# Editing an antibody against a plant lipid transfer family protein

The target is a bifunctional inhibitor/plant lipid transfer protein/seed storage helical domain-containing protein from Mesangiospermae, possibly one domain of it.

Target sequence: MTSKLQTLMWVVFLVTLGEALKPGLSQACPTSYYSALMQLLPCRQAVGPFSPLPPSEACCVVVKSLGQPCLCSIINGPPISGVDRSMAMLLPAKCAANFGPCTPEA

Starting antibody Fv, numbered sequentially along each chain: VH: QVQLVQSGAEVKKPGSSVKVSCKASGDTSNPEVFSWVRQAPGQGLEWMGGINLLSGKTNYAPKFQDTVTITADKSTNTVYMEMRSLRSEDTAVYYCASYYFDLKTREYNNPWGQGTLVTVSS VL: QSALTQPASVSGSPGQSITISCTGTSSNVGAYDSVSWYQQHPGKAPKLMIFDTSKRPSGVSNRFSGSKSGNTASLTISGLQVEDEADYYCSSYDEDNYITVFGGGTKLTVL

A model of the two together, with the target as the first chain:
């Protein structure tokens, strides 16, 4: 029930802030930006601001499949409810993704 | 292998404050989240609050929000918990705990401090 | 009043299996694979036995296993040994409040 509410809140948040998205951050994904965000839902346990949890296997499959440009554009994009950007920056390393860490855009 | 060493036991009077320290030492990863957990005599574990060392943000259980302050000194790898307006029911062992993923061993680690007994009596 | 409900005690004989339950809500146990189980011997700090609902840290015996169904998590200890006699606590991250919640604890007696 709460995870369904968080999914809905994630979708509503993106729609309401869509006009504020930076083009470079949103255009790096091989699929639509919103499709990539929905695929990353399994990662939410590992990116909570005070969550003690490692990323799940399902999360890491998505992290690897999206790749660095897409993942980093999402992480560096607008704030996402329930997501701590600093924790999210650790996903590639924690998942042993075969790409370097995200760097903040200047 | 991060080890957490806490400051020593304290005896306090009601109405006073206490500040317990928790120093992280060891040879590898930076802890990501620290928590403070207390255990009154004969009672269970009670989460008090935590600090995210990456963002600097803190959060508290509602019960402790008005009396507890958690801080960190990254230069010494030390986390602090200060509790104000102590009451006799705050007599407990106070634990710090850390949670992190070690990128070298790829193991999840959850070290706990040895605990700090705080006794509040007149 | 613990946020998560555990039985106050359980008992078993050496060599048997026992299960300890941990019931929460849809915002914690039911929301994530986020349940942890801790073992605490008298006078000692808790030790993590299970994280992520079913995963064991390095160095923890495979006699310890975890599972979850709906809002209830379970810790199973097979091949019960005398040294398993301890207090056991479950915990979970609560996604509504961004806090960790603990169960009230279960005393395991090995007869």
């Amino acid at each position: 029930m709460t995870s369904k509410l968080q999914t809905l809140m994630w979708v509503v948040f993106l729609v309401t802030l869509g006009e504020a998205l930076k083009p470079g951050l949103s255009q790096a994904c091989p699929t639509s930006y919103y499709s990539a965000l929905m695929q990353l839902l399994p990662c939410r346990q590992a990116v909570g601001p005070f969550s003690p949890l490692p990323p799940s296997e399902a999360c890491c499959v998505v992290v690897k499949s999206l790749g660095q440009p897409c993942l980093c554009s999402i992480i560096n994009g607008p704030p996402i409810s329930g997501v701590d950007r600093s924790m999210a920056m650790l996903l590639p390393a924690k998942c042993a993704a075969n790409f370097g860490p995200c760097t903040p855009e200047a | 292998q991060v080890q957490l060493v806490q400051s020593g036991a304290e005896v306090k009077k009601p109405g006073s404050s206490v500040k317990v320290s928790c120093k992280a030492s060891g040879d590898t990863s930076n802890p990501e989240v620290f928590s403070w957990v207390r255990q009154a005599p004969g009672q269970g574990l009670e989460w008090m609050g935590g600090i995210n060392l990456l963002s600097g943000k803190t959060n508290y259980a509602p019960k402790f929000q008005d009396t507890v302050t958690i801080t960190a000194d990254k230069s010494t790898n030390t986390v602090y918990m200060e509790m104000r307006s102590l009451r006799s029911e705050d007599t407990a062992v106070y634990y710090c705990a850390s949670y992190y993923f070690d990128l070298k061993t790829r193991e999840y680690n959850n070290p706990w401090g040895q605990g700090t007994l705080v006794t509040v009596s007149s | 009043q613990s946020a998560l409900t555990q039985p106050a005690s359980v008992s078993g004989s050496p060599g048997q299996s026992i299960t300890i339950s941990c019931t929460g809500t849809s915002s914690n146990v039911g929301a994530y694979d986020s349940v942890s189980w801790y073992q605490q011997h008298p006078g000692k700090a808790p030790k993590l036995m299970i994280f992520d609902t079913s995963k064991r840290p390095s160095g923890v015996s495979n006699r310890f296993s975890g599972s979850k169904s709906g809002n209830t998590a379970s810790l199973t200890i097979s091949g019960l040994q005398v040294e398993d006699e301890a207090d056991y606590y479950c915990s979970s991250y609560d996604e509504d409040n961004y806090i960790t919640v603990f169960g009230g604890g279960t005393k395991l007696t090995v007869l």

All structures and binding outcomes here are computed predictions, not laboratory measurements.

## The rim and the P52 loop

What happens with T to D at heavy position 58, F to Y at light 51 and D to W at light 96? Predicted binding is essentially unchanged, so the starting design remains the incumbent, the best so far. Heavy 58 still grazes target F50, either ring at light 51 rests on target P54, and light 96 makes no lasting contact.

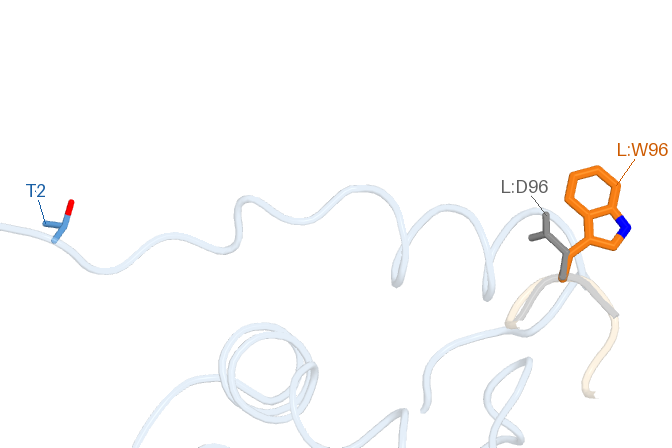
D to W at light 96 near target T2, with the old side chain gray, the new one orange and the target blue. Throughout, dashed lines are the polar contacts of just the one model drawn; the discussion ignores those that don't recur across predictions.

How does the design fare with T to A at heavy 58, Y to L at heavy 108 and E to I at light 95? It ranks far lower, with no reliably placed complex. Heavy Y108 had hydrogen-bonded to the backbone of target P52 and lain against P52 and P54, while the other two were marginal contacts. Losing the tyrosine is the likeliest cause, though unproven.

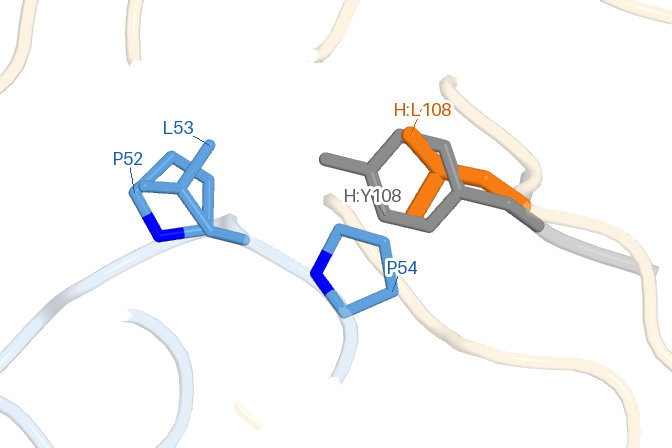
Y to L at heavy 108, with target P52, L53 and P54.

## CDR-H2 and its neighbors

What does S to N at heavy 55 do alone? Predicted affinity increases, making this the incumbent. Serine hydrogen-bonded to target D84, whereas the longer amide reaches both D84 and S86, which plausibly explains the gain. Light Y93 also picks up a backbone bond to target P49 as heavy N52 loses one.

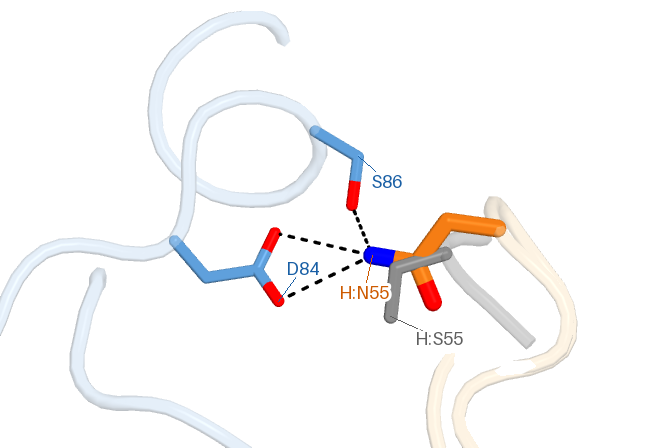
S to N at heavy 55, with target D84 and S86.

What follows from I to V at heavy 51, K to M at heavy 57 and Y to V at light 98? The result is expected to be a much weaker binder. Heavy 51 loses its faint touch on target F50, and heavy M57 keeps F50 while adding P49. Light V98 trades target P49 and G82 for F50, perhaps being too short to cover that edge.

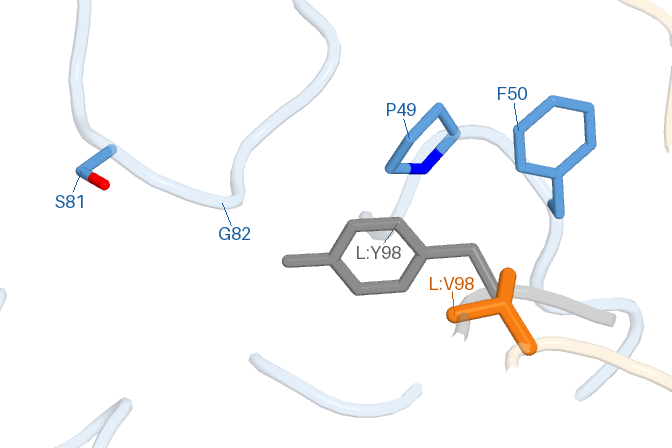
Y to V at light 98, with target P49, F50, S81 and G82.

And I to T at heavy 51, Y to E at heavy 99 and Y to P at light 98? Predicted binding is reduced. Heavy 51 again loses contact, and light P98 leaves target P49 and G82, only brushing F50. Heavy E99 still meets target P52, but a charge probably suits that nonpolar ring less than tyrosine does.

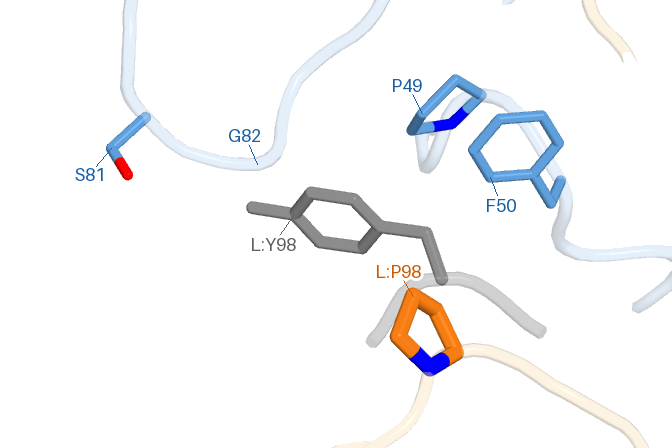
Y to P at light 98, with target P49, F50, S81 and G82.

What about N to R at heavy 55 with Y to W at heavy 108? The design ranks far lower, and no dependable complex emerges. Arginine replaces the compact amide bonded to target D84 and S86. Tryptophan is bulkier than tyrosine and lacks its hydroxyl, so it may fit poorly against target P52. Either edit could be responsible.

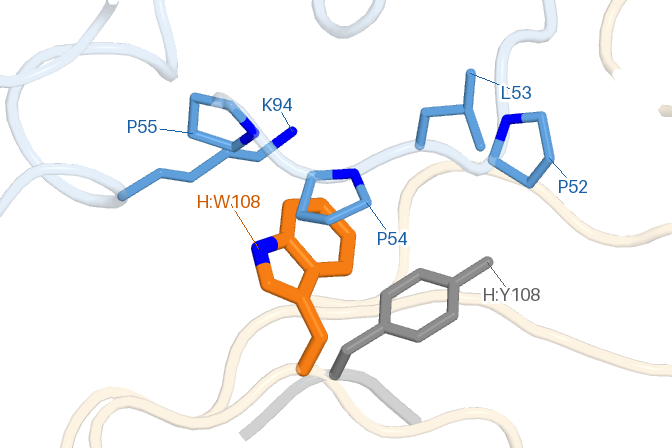
Y to W at heavy 108, with target P52 through P55 and K94.

What comes of L to R at heavy 54, N to R at heavy 55 and Y to T at light 98? Predicted affinity decreases sharply. Heavy R55 forms a salt bridge with target D84 but gives up S86. Heavy R54 only skims target S86 and L90, where leucine sat snugly, and light T98 loses contact. One new charge pair apparently cannot repay the lost packing.

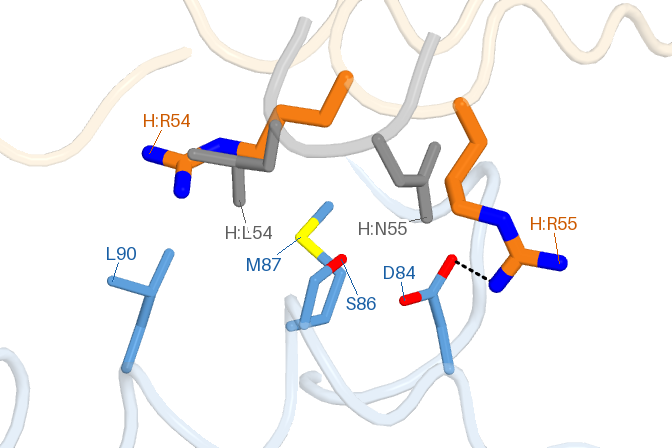
L to R at heavy 54 and N to R at heavy 55, with target D84, S86, M87 and L90.

## Along the target's helices

How do G to P at heavy 50, T to S at heavy 58 and R to L at heavy 106 play out? Together they are expected to hurt badly. Heavy P50 gains contact with target F50, which heavy 58 still grazes. Heavy R106 had bonded to the backbone of target A93 and K94 and leaned on A96. Leucine, with no side-chain donor, loses all of this, a likely cause.

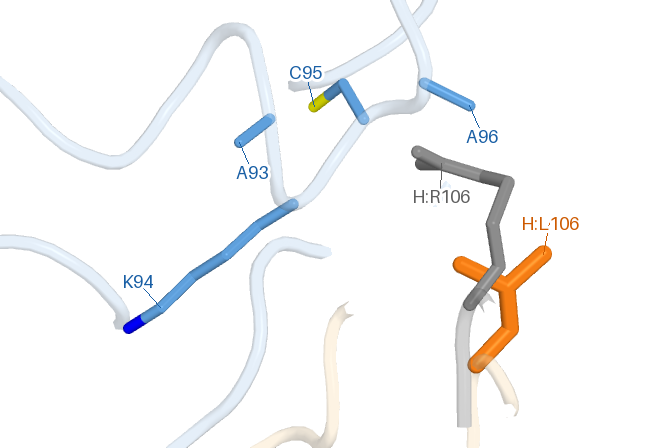
R to L at heavy 106, with target A93 through A96.

Does L to I at heavy 54 matter by itself? Yes, predicted binding is reduced. The side chain shifts from target S86 and L90 to M87 and L90, while heavy E32 and V33 lose nonpolar contacts. Heavy K57 gains a salt bridge with target D84, but isoleucine's earlier branch seems to unsettle the surrounding fit.

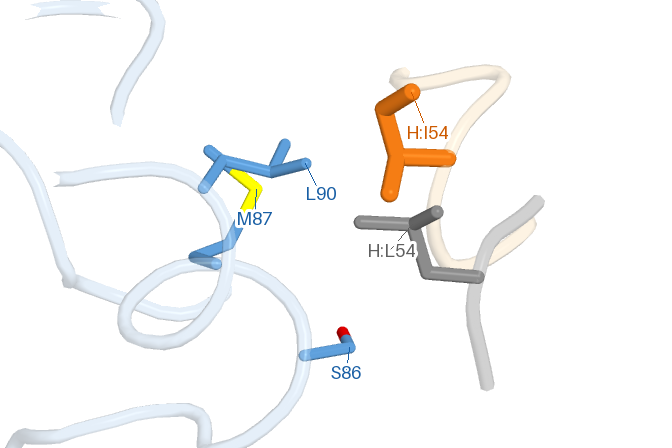
L to I at heavy 54, with target S86, M87 and L90.

What results from F to E at heavy 101, S to Y at light 34 and F to M at light 51? The design is expected to be a far weaker binder, and its placement is uncertain. The edits remove rings from target K94 and P54 and add bulk where serine just reached target Q45 and L53. Lost packing and crowding are both possible causes.

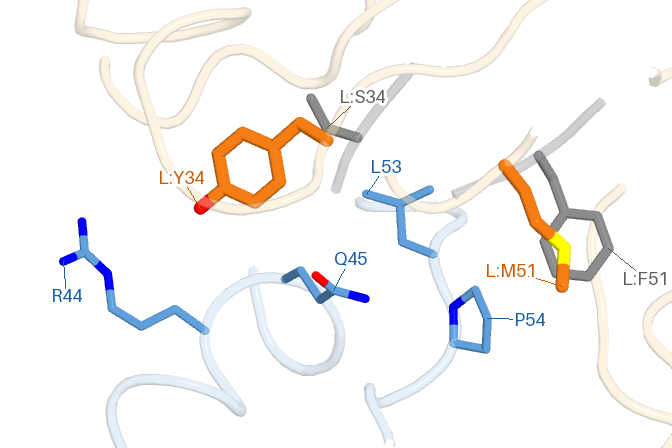
S to Y at light 34 and F to M at light 51, with target R44, Q45, L53 and P54.

## Around Q45 and the F50 loop

Where do V to S at heavy 33, S to G at light 34 and T to I at light 100 lead? The design ranks lower. Light G34 gains a backbone bond to target Q45 as light D33 loses one, and light I100 settles against target P52. Heavy S33, however, abandons target F50 and M87, suggesting that this site needs a nonpolar side chain.

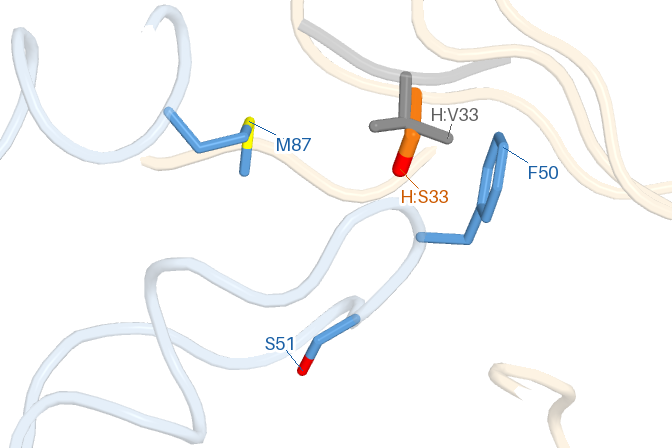
V to S at heavy 33, with target F50, S51 and M87.

What is the effect of three light edits, D to G at 33, E to T at 95 and Y to E at 98? Predicted binding is improved, and all three join the incumbent. Light G33 loses its backbone bond to target Q45, but light N28 gains one. Light T95 exchanges a salt bridge with target R44 for close contact with R44 and Q45. Light E98 releases target G82 yet keeps P49, unlike V, P or T. Heavy N55 loses target S86, and no single edit can be credited.

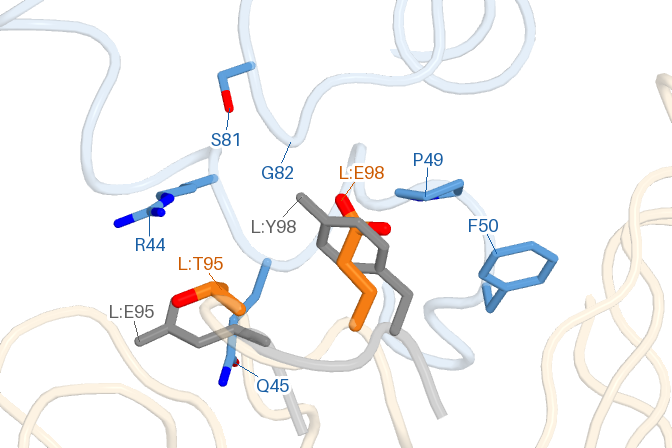
Y to E at light 98 and E to T at light 95, with target R44, Q45, P49, F50, S81 and G82.

What do P to I at heavy 31 and D to N at light 52 bring? Predicted affinity increases, and both are carried forward. Heavy 31 has no stable contact either way. Light D52 rested against target S56, while N52 hydrogen-bonds to the backbone of P55. An amide can donate to a carbonyl where a carboxylate cannot, making this the likelier contributor.

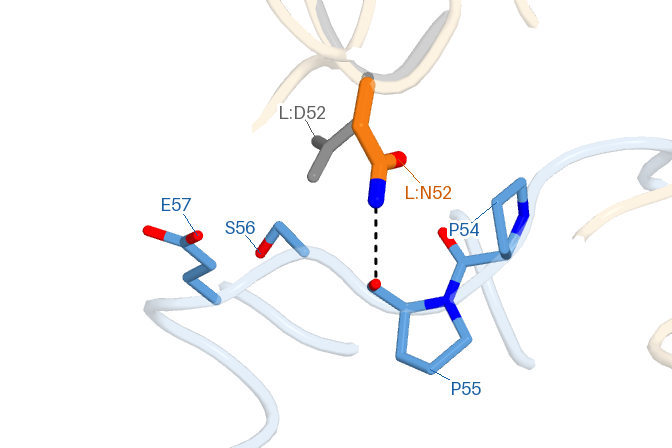
D to N at light 52, with target P54 through E57.

How about V to I at heavy 33 with N to Q at heavy 110? Predicted binding stays about level, so neither is kept. Isoleucine retains target F50 and adds M87, which the incumbent's valine no longer reaches, without evident benefit. Heavy 110 remains out of contact.

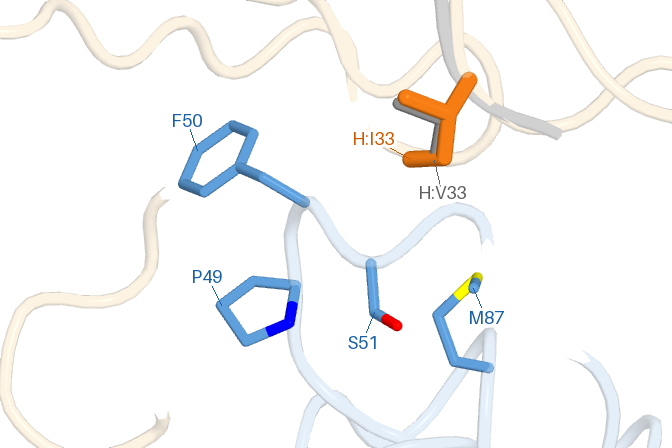
V to I at heavy 33, with target P49, F50, S51 and M87.

What happens with E to D at heavy 32 and Y to F at light 93? Predicted binding is greatly reduced. The shorter heavy D32 keeps the salt bridge to target K94 but moves from L90 to M87. Light F93 keeps its backbone bond to target Q45 but loses G48 and P52, and heavy Y108 also slips off P52. Reach may matter at either site.

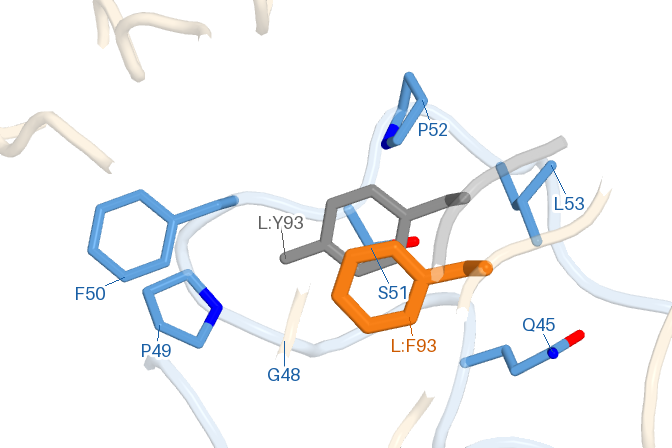
Y to F at light 93, with target Q45 and G48 through L53.

What if two light residues revert, N to D at 52 and E to Y at 98? The pair is expected to hurt, and the incumbent stays. Light Y98 regains target G82 and CDR-H2 recovers bonds to target D84 and S86, but light 52 loses its bond to P55. This fits a useful role for light N52 without isolating it.

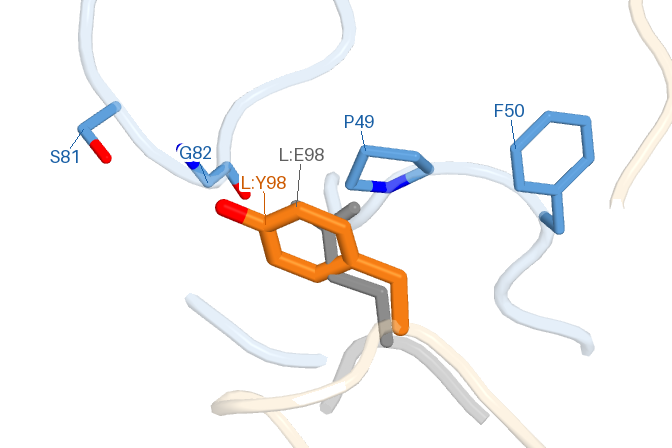
E to Y at light 98, with target P49, F50, S81 and G82.

## What the target wants

The best design comes from step 13 and ranks far higher than the start, with a confidently modelled interface. It carries heavy I31 and N55 and light G33, N52, T95 and E98.

Final sequence: VH: QVQLVQSGAEVKKPGSSVKVSCKASGDTSNIEVFSWVRQAPGQGLEWMGGINLLNGKTNYAPKFQDTVTITADKSTNTVYMEMRSLRSEDTAVYYCASYYFDLKTREYNNPWGQGTLVTVSS VL: QSALTQPASVSGSPGQSITISCTGTSSNVGAYGSVSWYQQHPGKAPKLMIFNTSKRPSGVSNRFSGSKSGNTASLTISGLQVEDEADYYCSSYDTDNEITVFGGGTKLTVL

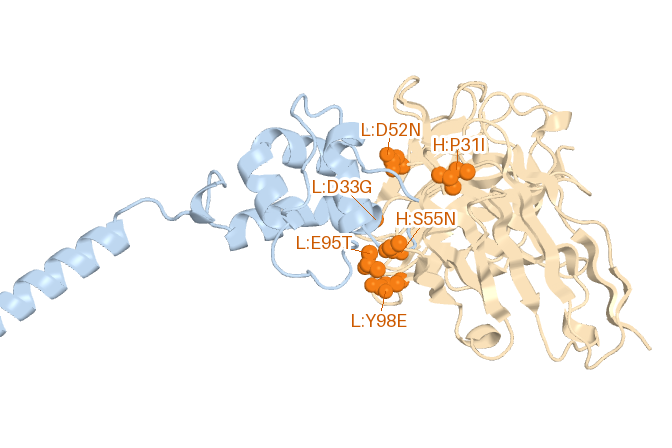
The final complex, with the target pale blue, the binder pale orange and the side chains changed from the start as orange spheres.

The predictions favor aromatic cover for the target's loop from G48 to P54, supplied by heavy Y99 and Y108 and light F51 and Y93, with V or I at heavy 33 against target F50. Along the target's S86 to A96 stretch, they favor heavy L54 for packing, E32 and F101 against K94, and R106 donating to the backbone.

Compact amides suit heavy 55, by target D84, and light 52, by target P55. Near target Q45, the favored combination has small residues at light 33, 34 and 95, alongside a light 98 long enough to reach target P49.

The predictions discourage isoleucine at heavy 54. Less certainly, because these edits came in groups, they discourage arginine at heavy 54 or 55, shortening heavy E32, and replacing heavy R106 or the central tyrosines. An added salt bridge is no guarantee of stronger predicted binding.